A binder for this site on the pyridoxamine 5'-phosphate oxidase N-terminal domain-containing protein from Actinomycetes faced a mixed chemical problem. Aromatic rings, which favor a nonpolar covering, lay among charged side chains and backbone groups that need polar partners once water is displaced. A helical minibinder of 66 residues had to accommodate both kinds of surface.

Target sequence: MTPLPQLAERSGFLIENGRFTTLATHGPDGAWASTVNYVPLRNPLRLLWYSLRRAQHSRNIEADPRISGSIYLTELPGFGLDGAQFTGTARPVEPDELGELSTWYYERNFPDEEVRRQWRLPLDEFRGDGPRRFYLLEVHRWWLLDIDQWLVDKNDQRIAVPLDAVRGRAVDGAGSAGVR

Starting binder sequence: GREEKAREVEALARRALRKLAERGSSSEADRFFRRVLEELLELAKRGEFTDEQAFAGFAKLFNEFS

Modelled complex:
């Protein structure tokens, strides 16, 4: 049985290096899958991205905030990979939190100041009549691949990881850069 | 390797520019994105882009057009 500190370490690596997540949302025609670039916040565990308000997953989230998703990283050797599945609830970011969260998104994604300046959108694009929103997903449940079991007998199973172990260790705080 | 990545970045920039044209928007934000994507396209043709510039293009493509 994989010790909890190792599960926390794997989870942190996936969260911090995934860069993209595939979201499963529910709409009038059934399930919808979409991939977004996200940045994490770690206490509590949250994923932050922006999309157009009219995107199908954005409309689905506004009608039903319950979503699920996955983060997977593939390794080059053989069939090596690691991955997580999660459930949570998502909402649009509110105007009074927009400044701090948008700054976190851009600084985490684009550490080079020149690139960040080139790609950053004005805040008005994300509020009021602007066509975009940031969305914030609070993760409620988190599972990892059982790699050790798979390596032994090829059984593809999932390990439920307690959310306290995933929320980050030692370096976290609200709005903290400790997740870098 | 590097030559293959340059072709992927060029394809990304061309696709993003096509999607912007289809959007039909004349907003300041979309005009700004067109200029940045055109610059990325030219860098890709010369193999002169950085990994962060390529990532920025991919991240933008996904969040603008997914």
């Amino acid at each position: 049985m994989t010790p909890l500190p190792q599960l926390a370490e794997r989870s942190g690596f996936l969260i911090e290096n995934g860069r993209f997540t595939t979201l499963a949302t529910h709409g009038p025609d059934g399930a919808w899958a979409s991939t977004v670039n996200y940045v994490p916040l770690r206490n509590p565990l949250r994923l932050l991205w922006y999309s157009l308000r009219r995107a199908q997953h954005s409309r689905n989230i506004e009608a039903d905030p319950r979503i699920s998703g996955s983060i997977y990283l593939t390794e080059l050797p053989g069939f090596g990979l690691d991955g997580a599945q999660f459930t949570g609830t998502a909402r649009p970011v509110e105007p009074d939190e927009l400044g701090e969260l948008s700054t976190w998104y851009y600084e985490r994604n684009f550490p080079d100041e020149e690139v960040r300046r080139q790609w950053r959108l004005p805040l008005d694009e994300f509020r009021g009549d602007g066509p975009r929103r940031f969305y914030l997903l609070e993760v409620h449940r988190w599972w990892l691949l059982d790699i050790d079991q798979w390596l032994v007998d090829k059984n593809d199973q999932r390990i439920a990881v307690p959310l306290d172990a995933v929320r980050g260790r030692a370096v976290d705080g609200a709005g903290s850069a400790g997740v870098r | 390797g590097r030559e293959e990545k340059a072709r992927e970045v060029e394809a990304l920039a061309r696709r993003a520019l096509r999607k912007l044209a289809e959007r039909g928007s004349s907003s300041e934000a979309d005009r700004f994105f067109r200029r940045v994507l055109e610059e990325l396209l030219e860098l890709a043709k010369r193999g002169e882009f950085t990994d962060e510039q390529a990532f920025a293009g991919f991240a933008k493509l996904f969040n603008e057009f997914s």

The binder's second helix lay along the target from Gln118 to Arg132, while its third crossed several strands and the loop bearing target Phe110. Each round tested a mutation on the incumbent, the best design up to that point. All structures and binding outcomes described here were computational estimates, and none was measured.

## Round 1: Phe33Met

Binder Phe33, in the second helix, rested against target Leu121. When it came to Phe33Met, predicted binding got far worse, and the starting design remained the incumbent.

The variant could not be placed on the target reliably, so no contacts were available to explain the loss. In this sequence, the rigid ring may have helped to settle the helix in position.

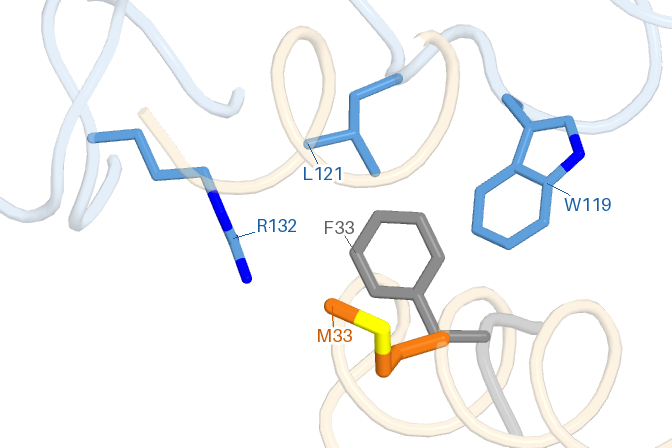
Phe33Met, laid onto the earlier design's pose, with the old side chain in gray, the new one in orange, and target Trp119, Leu121 and Arg132 in blue. Only one of the repeated predictions is pictured each time, with dashes for its possible hydrogen bonds; the text counts only contacts that most of the models share.

## Round 2: Ala59Thr

Binder Ala59, in the third helix, set its methyl group against target Asn37. Following Ala59Thr, the complex was predicted to be less stable, and alanine was retained.

Threonine still met Asn37 and also reached target Phe110, while binder Leu40 gained contact with target Trp119. The added contacts did not account for the decline. A branched, partly polar side chain may have fitted this spot poorly, and threonine also favors a helix less than alanine does.

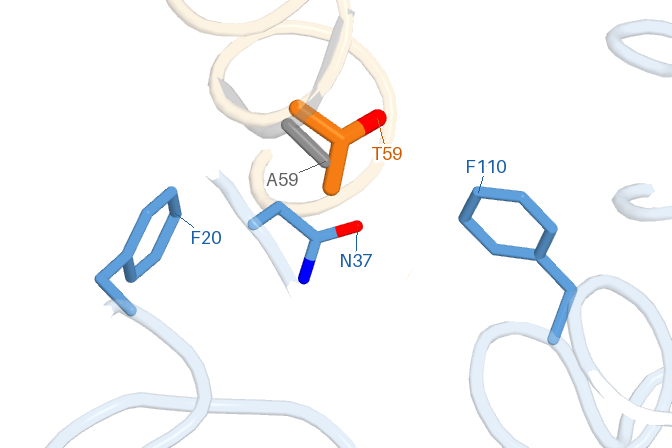
Ala59Thr beside target Phe20, Asn37 and Phe110.

## Round 3: Asn63Tyr

Binder Asn63, in the third helix, nestled against target Asn37 and Tyr50, hydrogen bonding to their backbones and to target Tyr105. With Asn63Tyr, the modelled complex seemed far more loosely bound, and the mutation was dropped.

No dependable binding arrangement emerged. The compact amide, able both to donate and to accept hydrogen bonds, had probably matched the target's strands in a way that a bulky phenol could not.

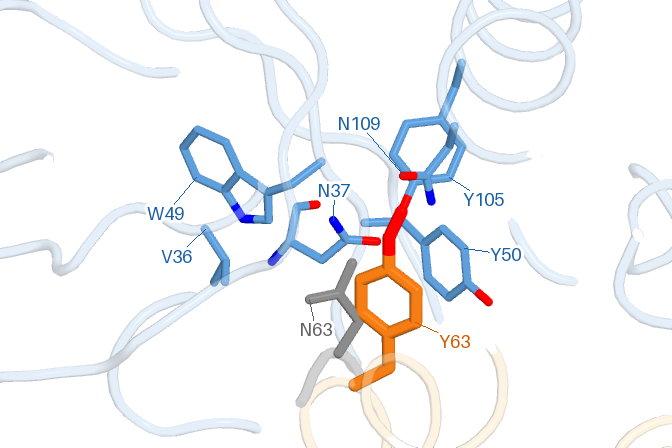
Asn63Tyr with target Val36, Asn37, Trp49, Tyr50, Tyr105 and Asn109.

## Round 4: Phe32Gln

Binder Phe32, in the second helix, leaned on target Gln118. In silico, Phe32Gln was expected to raise affinity greatly, and the variant became the incumbent.

Glutamine only grazed target Leu121 and Pro122, but binder Val36 now met target Gln118, and binder Leu40 met target Trp119. Replacing the ring with a flexible polar chain may have let the rest of the helix sit more closely against the target.

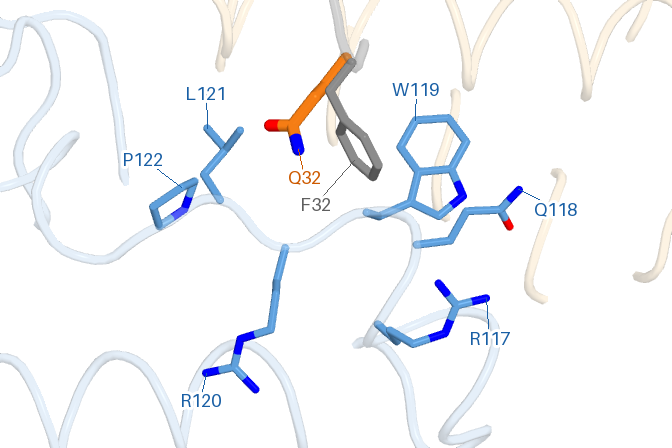
Phe32Gln along the target segment from Arg117 to Pro122.

## Round 5: Lys60Tyr

Binder Lys60, in the third helix, hydrogen bonded to target Tyr50 and lay against target Trp119. The computed effect of Lys60Tyr on binding was positive, and it was carried forward with Phe32Gln.

Tyrosine gave up the hydrogen bond but stayed on Trp119. Binder Ala29 gained contact with target Leu121, and binder Phe33 with both Trp119 and Leu121, although binder Leu40 left Trp119. The benefit could have come from this repacking or from removing a charge that was costly to bury.

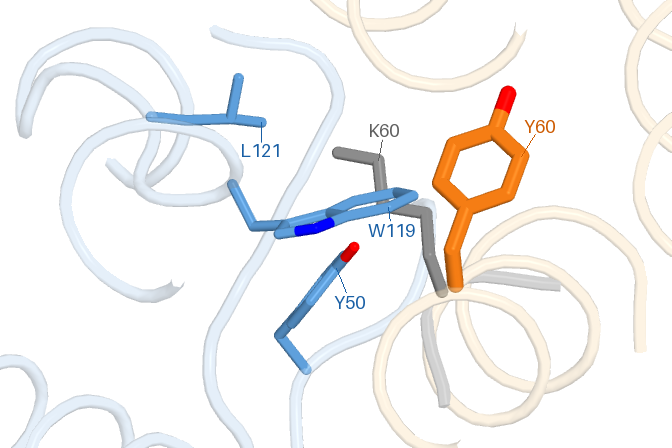
Lys60Tyr near target Tyr50, Trp119 and Leu121.

## Round 6: Tyr60Gly

Binder Tyr60 held its ring against target Trp119. As for Tyr60Gly, predicted binding stayed about where it was, and the incumbent kept its tyrosine.

Glycine made no lasting contact, and binder Ala29 lost touch with target Leu121. Since the whole ring could go at little cost, the preceding gain probably owed more to the departure of lysine than to the arrival of tyrosine.

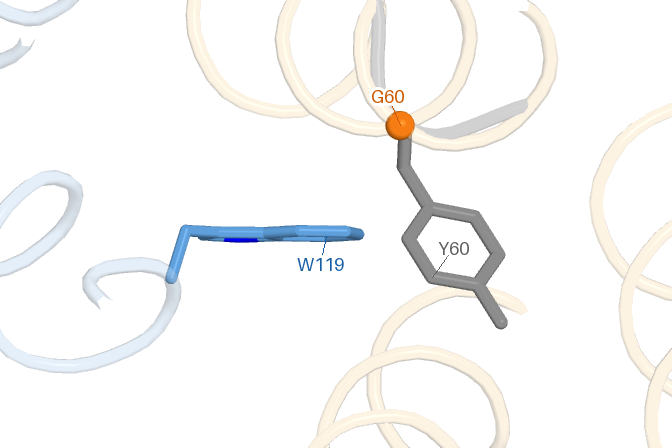
Tyr60Gly next to target Trp119.

## Round 7: Phe33Met

In the incumbent carrying Gln32 and Tyr60, binder Phe33 touched target Trp119 and Leu121. Following Phe33Met, the modelled complex was more stable, and the mutation was adopted.

Methionine kept both partners, and binder Leu40 returned to Trp119. Binder Ala29 parted from Leu121, and hydrogen bonds were lost from binder Gln32 to the target Gln118 backbone and from binder Glu64 to target Tyr50. The same mutation had been strongly unfavorable in round 1, so its value depended on the changes at binder positions 32, 60 or both. These perhaps created a setting in which a pliable side chain fitted better than a ring.

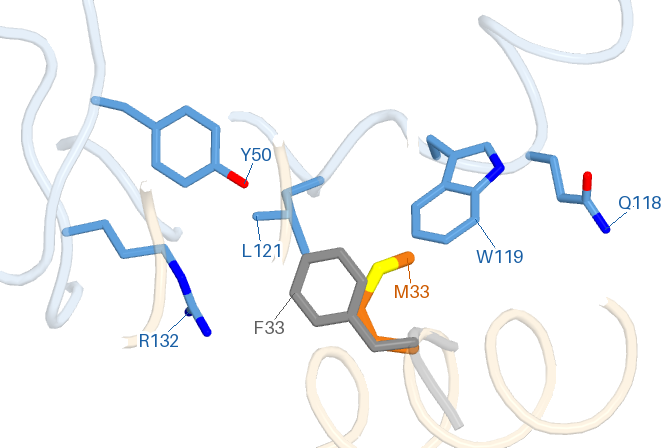
Phe33Met among target Tyr50, Gln118, Trp119, Leu121 and Arg132.

## Round 8: Ala56Leu

Binder Ala56, in the third helix, sat against target Phe110 and Trp119. With Ala56Leu, the predicted complex seemed much more loosely bound, and the incumbent stood.

Leucine touched the same rings, and the hydrogen bonds lost in round 7 returned. However, binder Leu37 separated from Trp119, binder Glu39 lost its hydrogen bond to target Gln118, and binder Glu52 no longer packed against target Asp112. The larger side chain probably acted as a wedge where a methyl group had allowed close approach.

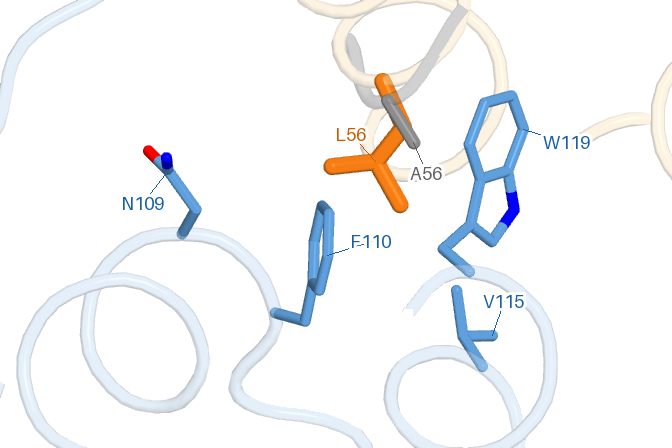
Ala56Leu with target Asn109, Phe110, Val115 and Trp119.

## Round 9: Ala13Val

Binder Ala13, in the first helix, had no persistent contact with the target. By computation, Ala13Val was not expected to alter affinity appreciably, and it was not kept.

Valine likewise stayed clear of the target, and the fold apparently accommodated its extra bulk.

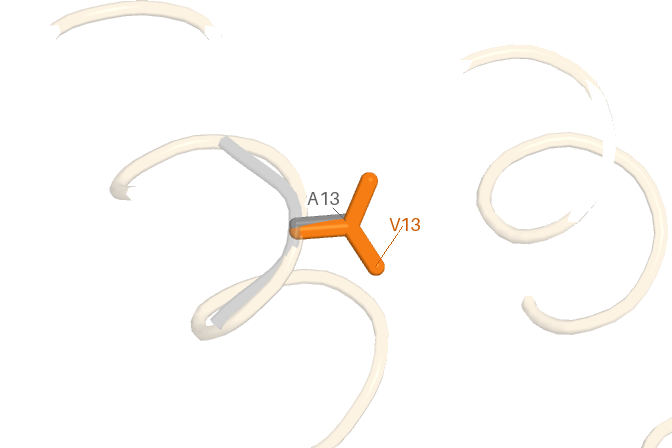
Ala13Val, with no target residue near enough to be drawn.

## Round 10: Ser66Gly

Ser66, the binder's terminal residue, hydrogen bonded to the backbone of target Thr35. The predicted effect of Ser66Gly was roughly neutral, leaving the incumbent in place.

Glycine lost that bond and merely brushed target His57, while binder Gln32 regained its bond to the target Gln118 backbone. A hydrogen bond at a mobile chain end may have been worth little, or the new one may have compensated.

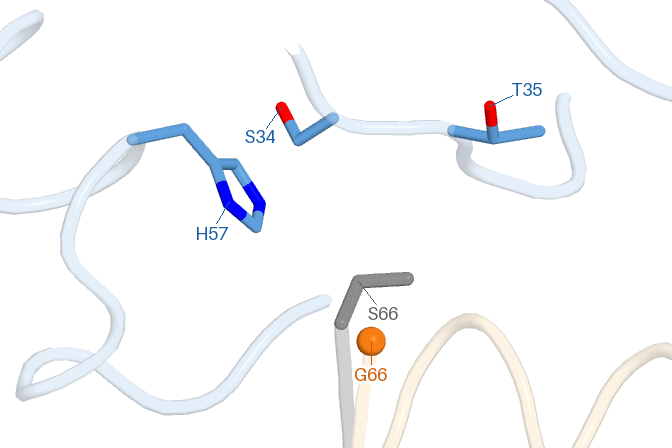
Ser66Gly near target Ser34, Thr35 and His57.

## Round 11: Phe62Tyr

Binder Phe62, in the third helix, lay on target Phe20 and Thr35. When it came to Phe62Tyr, computed binding stayed much as it was, and phenylalanine was retained.

Tyrosine met the same residues, suggesting that its hydroxyl neither obstructed the fit nor found a useful partner.

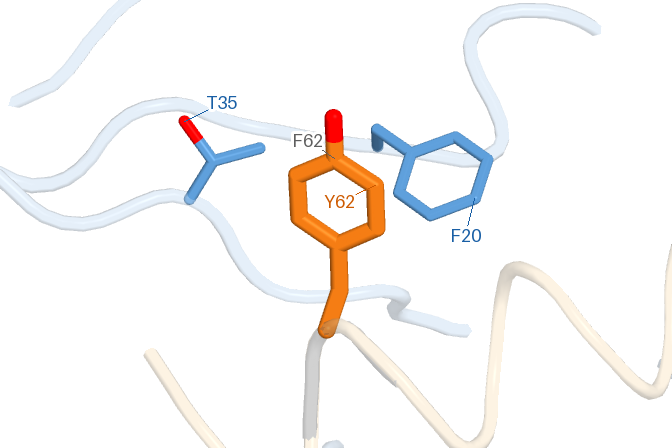
Phe62Tyr beside target Phe20 and Thr35.

## Round 12: Glu52Leu

Binder Glu52, early in the third helix, ran along target Phe110, Pro111, Asp112 and Val115 and hydrogen bonded to the Asp112 backbone. Following Glu52Leu, the complex was predicted to be about equally stable, and the incumbent was unchanged.

Leucine preserved the packing without the hydrogen bond. Covering this surface may have mattered more than polarity, or removing a negative charge near Asp112 may have offset the lost bond.

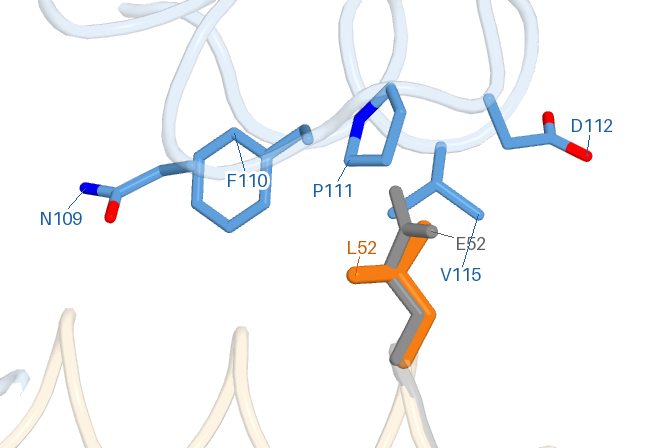
Glu52Leu with target Asn109, Phe110, Pro111, Asp112 and Val115.

## Round 13: Gln32Lys

In the incumbent, binder Gln32 hydrogen bonded to the backbone of target Arg120. With Gln32Lys, the modelled complex seemed about as tightly bound, and glutamine stayed.

Lysine bonded to the backbones of target Arg117, Gln118 and Arg120. Such bonds compete with water and may have added little on balance. Either flexible polar residue appeared to suit this position.

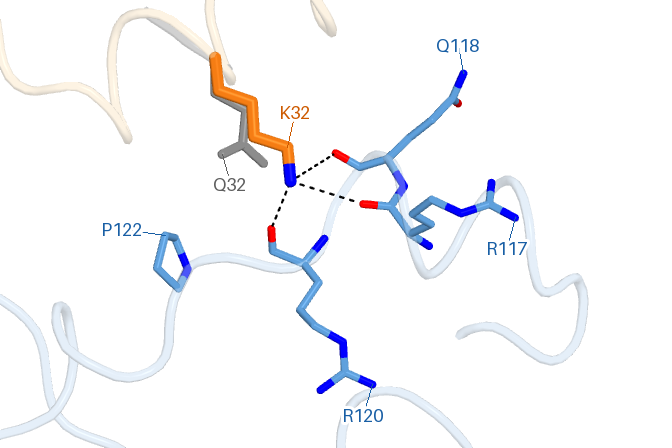
Gln32Lys near target Arg117, Gln118, Arg120 and Pro122.

## Round 14: Phe62Asp

The ring of binder Phe62 still rested on target Phe20 and Thr35. In silico, Phe62Asp left the expected affinity essentially unaltered, and it was not carried forward.

Aspartate touched only Phe20, and binder Gln32 gained a hydrogen bond to the target Gln118 backbone. Tolerance of both tyrosine and a small acid suggested that position 62 contributed little, despite its aromatic neighbor.

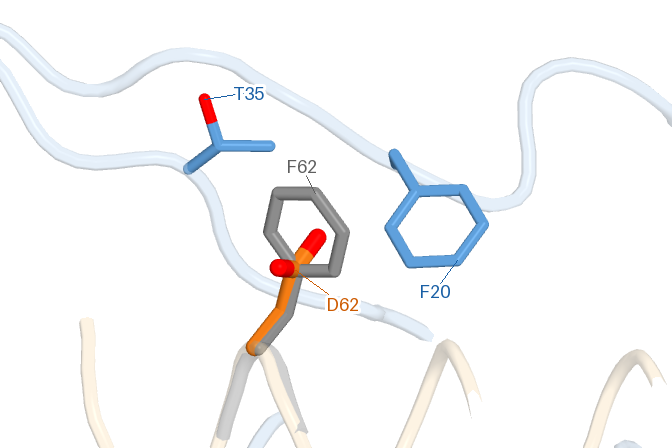
Phe62Asp beside target Phe20 and Thr35.

## Round 15: Val36Ala

Binder Val36, in the second helix, contacted target Gln118 and Trp119. The modelled effect of Val36Ala on binding was about neutral, and valine remained.

Alanine reached both residues, binder Phe55 gained contact with target Asn37, and binder Gln32 again bonded to the Gln118 backbone. The helix probably ran close enough here for a methyl group to suffice.

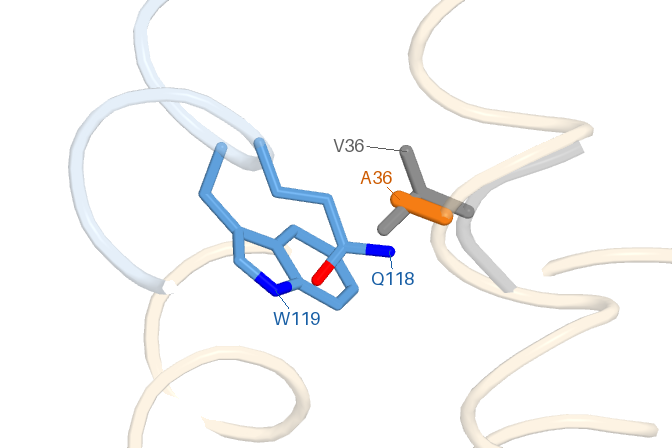
Val36Ala against target Gln118 and Trp119.

## Round 16: Glu64Leu

Binder Glu64, late in the third helix, lay against target Tyr50 and formed a salt bridge with target Arg132. In the case of Glu64Leu, predicted binding got far worse, and the mutation was discarded.

Leucine made only glancing contact with target Leu52 and Arg132. The salt bridge from binder Asp30 to Arg132 also disappeared, although binder Gln32 gained its bond to the target Gln118 backbone. Glu64 had probably both balanced the arginine's charge and held it within reach of Asp30.

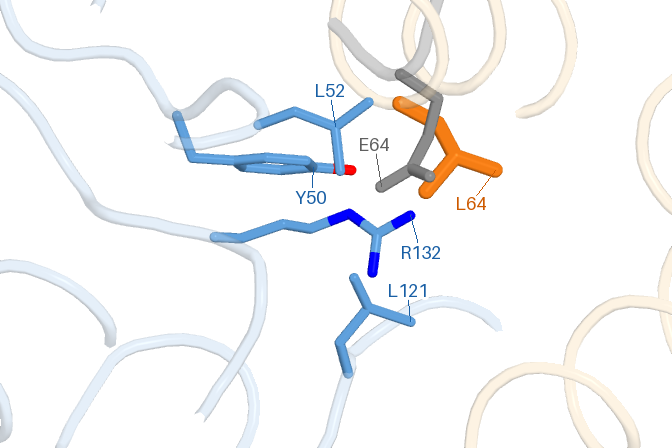
Glu64Leu among target Tyr50, Leu52, Leu121 and Arg132.

## The best design and the target's preferences

The best design was the incumbent from round 7, Phe32Gln + Phe33Met + Lys60Tyr. It was predicted to bind far better than the start, and its interface was modelled with confidence.

Final binder sequence: GREEKAREVEALARRALRKLAERGSSSEADRQMRRVLEELLELAKRGEFTDEQAFAGFAYLFNEFS

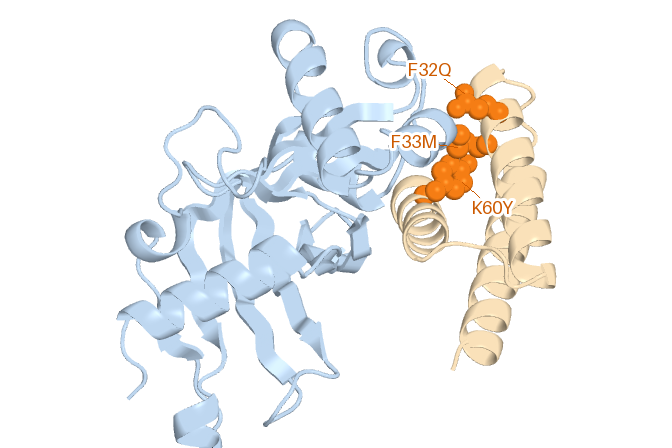
The whole final complex, with the target in pale blue, the binder in pale orange, and the side chains that differ from the start as orange spheres.

The predictions favored a binder with closely matched polar anchors: a compact amide at position 63 for the backbones of target Asn37 and Tyr50, and an acid at 64 that joined binder Asp30 in engaging target Arg132. They also favored alanine at binder positions 56 and 59, where the third helix approached target Phe110, Trp119 and Asn37. Binder Met33, Val36, Leu37, Leu40 and Tyr60 gathered around Trp119, though methionine was preferred at 33 only after positions 32 and 60 had changed. Position 32 suited a flexible polar residue, and position 60 an uncharged one, whether tyrosine or glycine.

Binder positions 13, 36, 52, 62 and 66 tolerated the substitutions tried. The choices to avoid, according to the predictions, were phenylalanine at 32, lysine at 60, added bulk at 56, 59 or 63, and a nonpolar replacement for the acid at 64.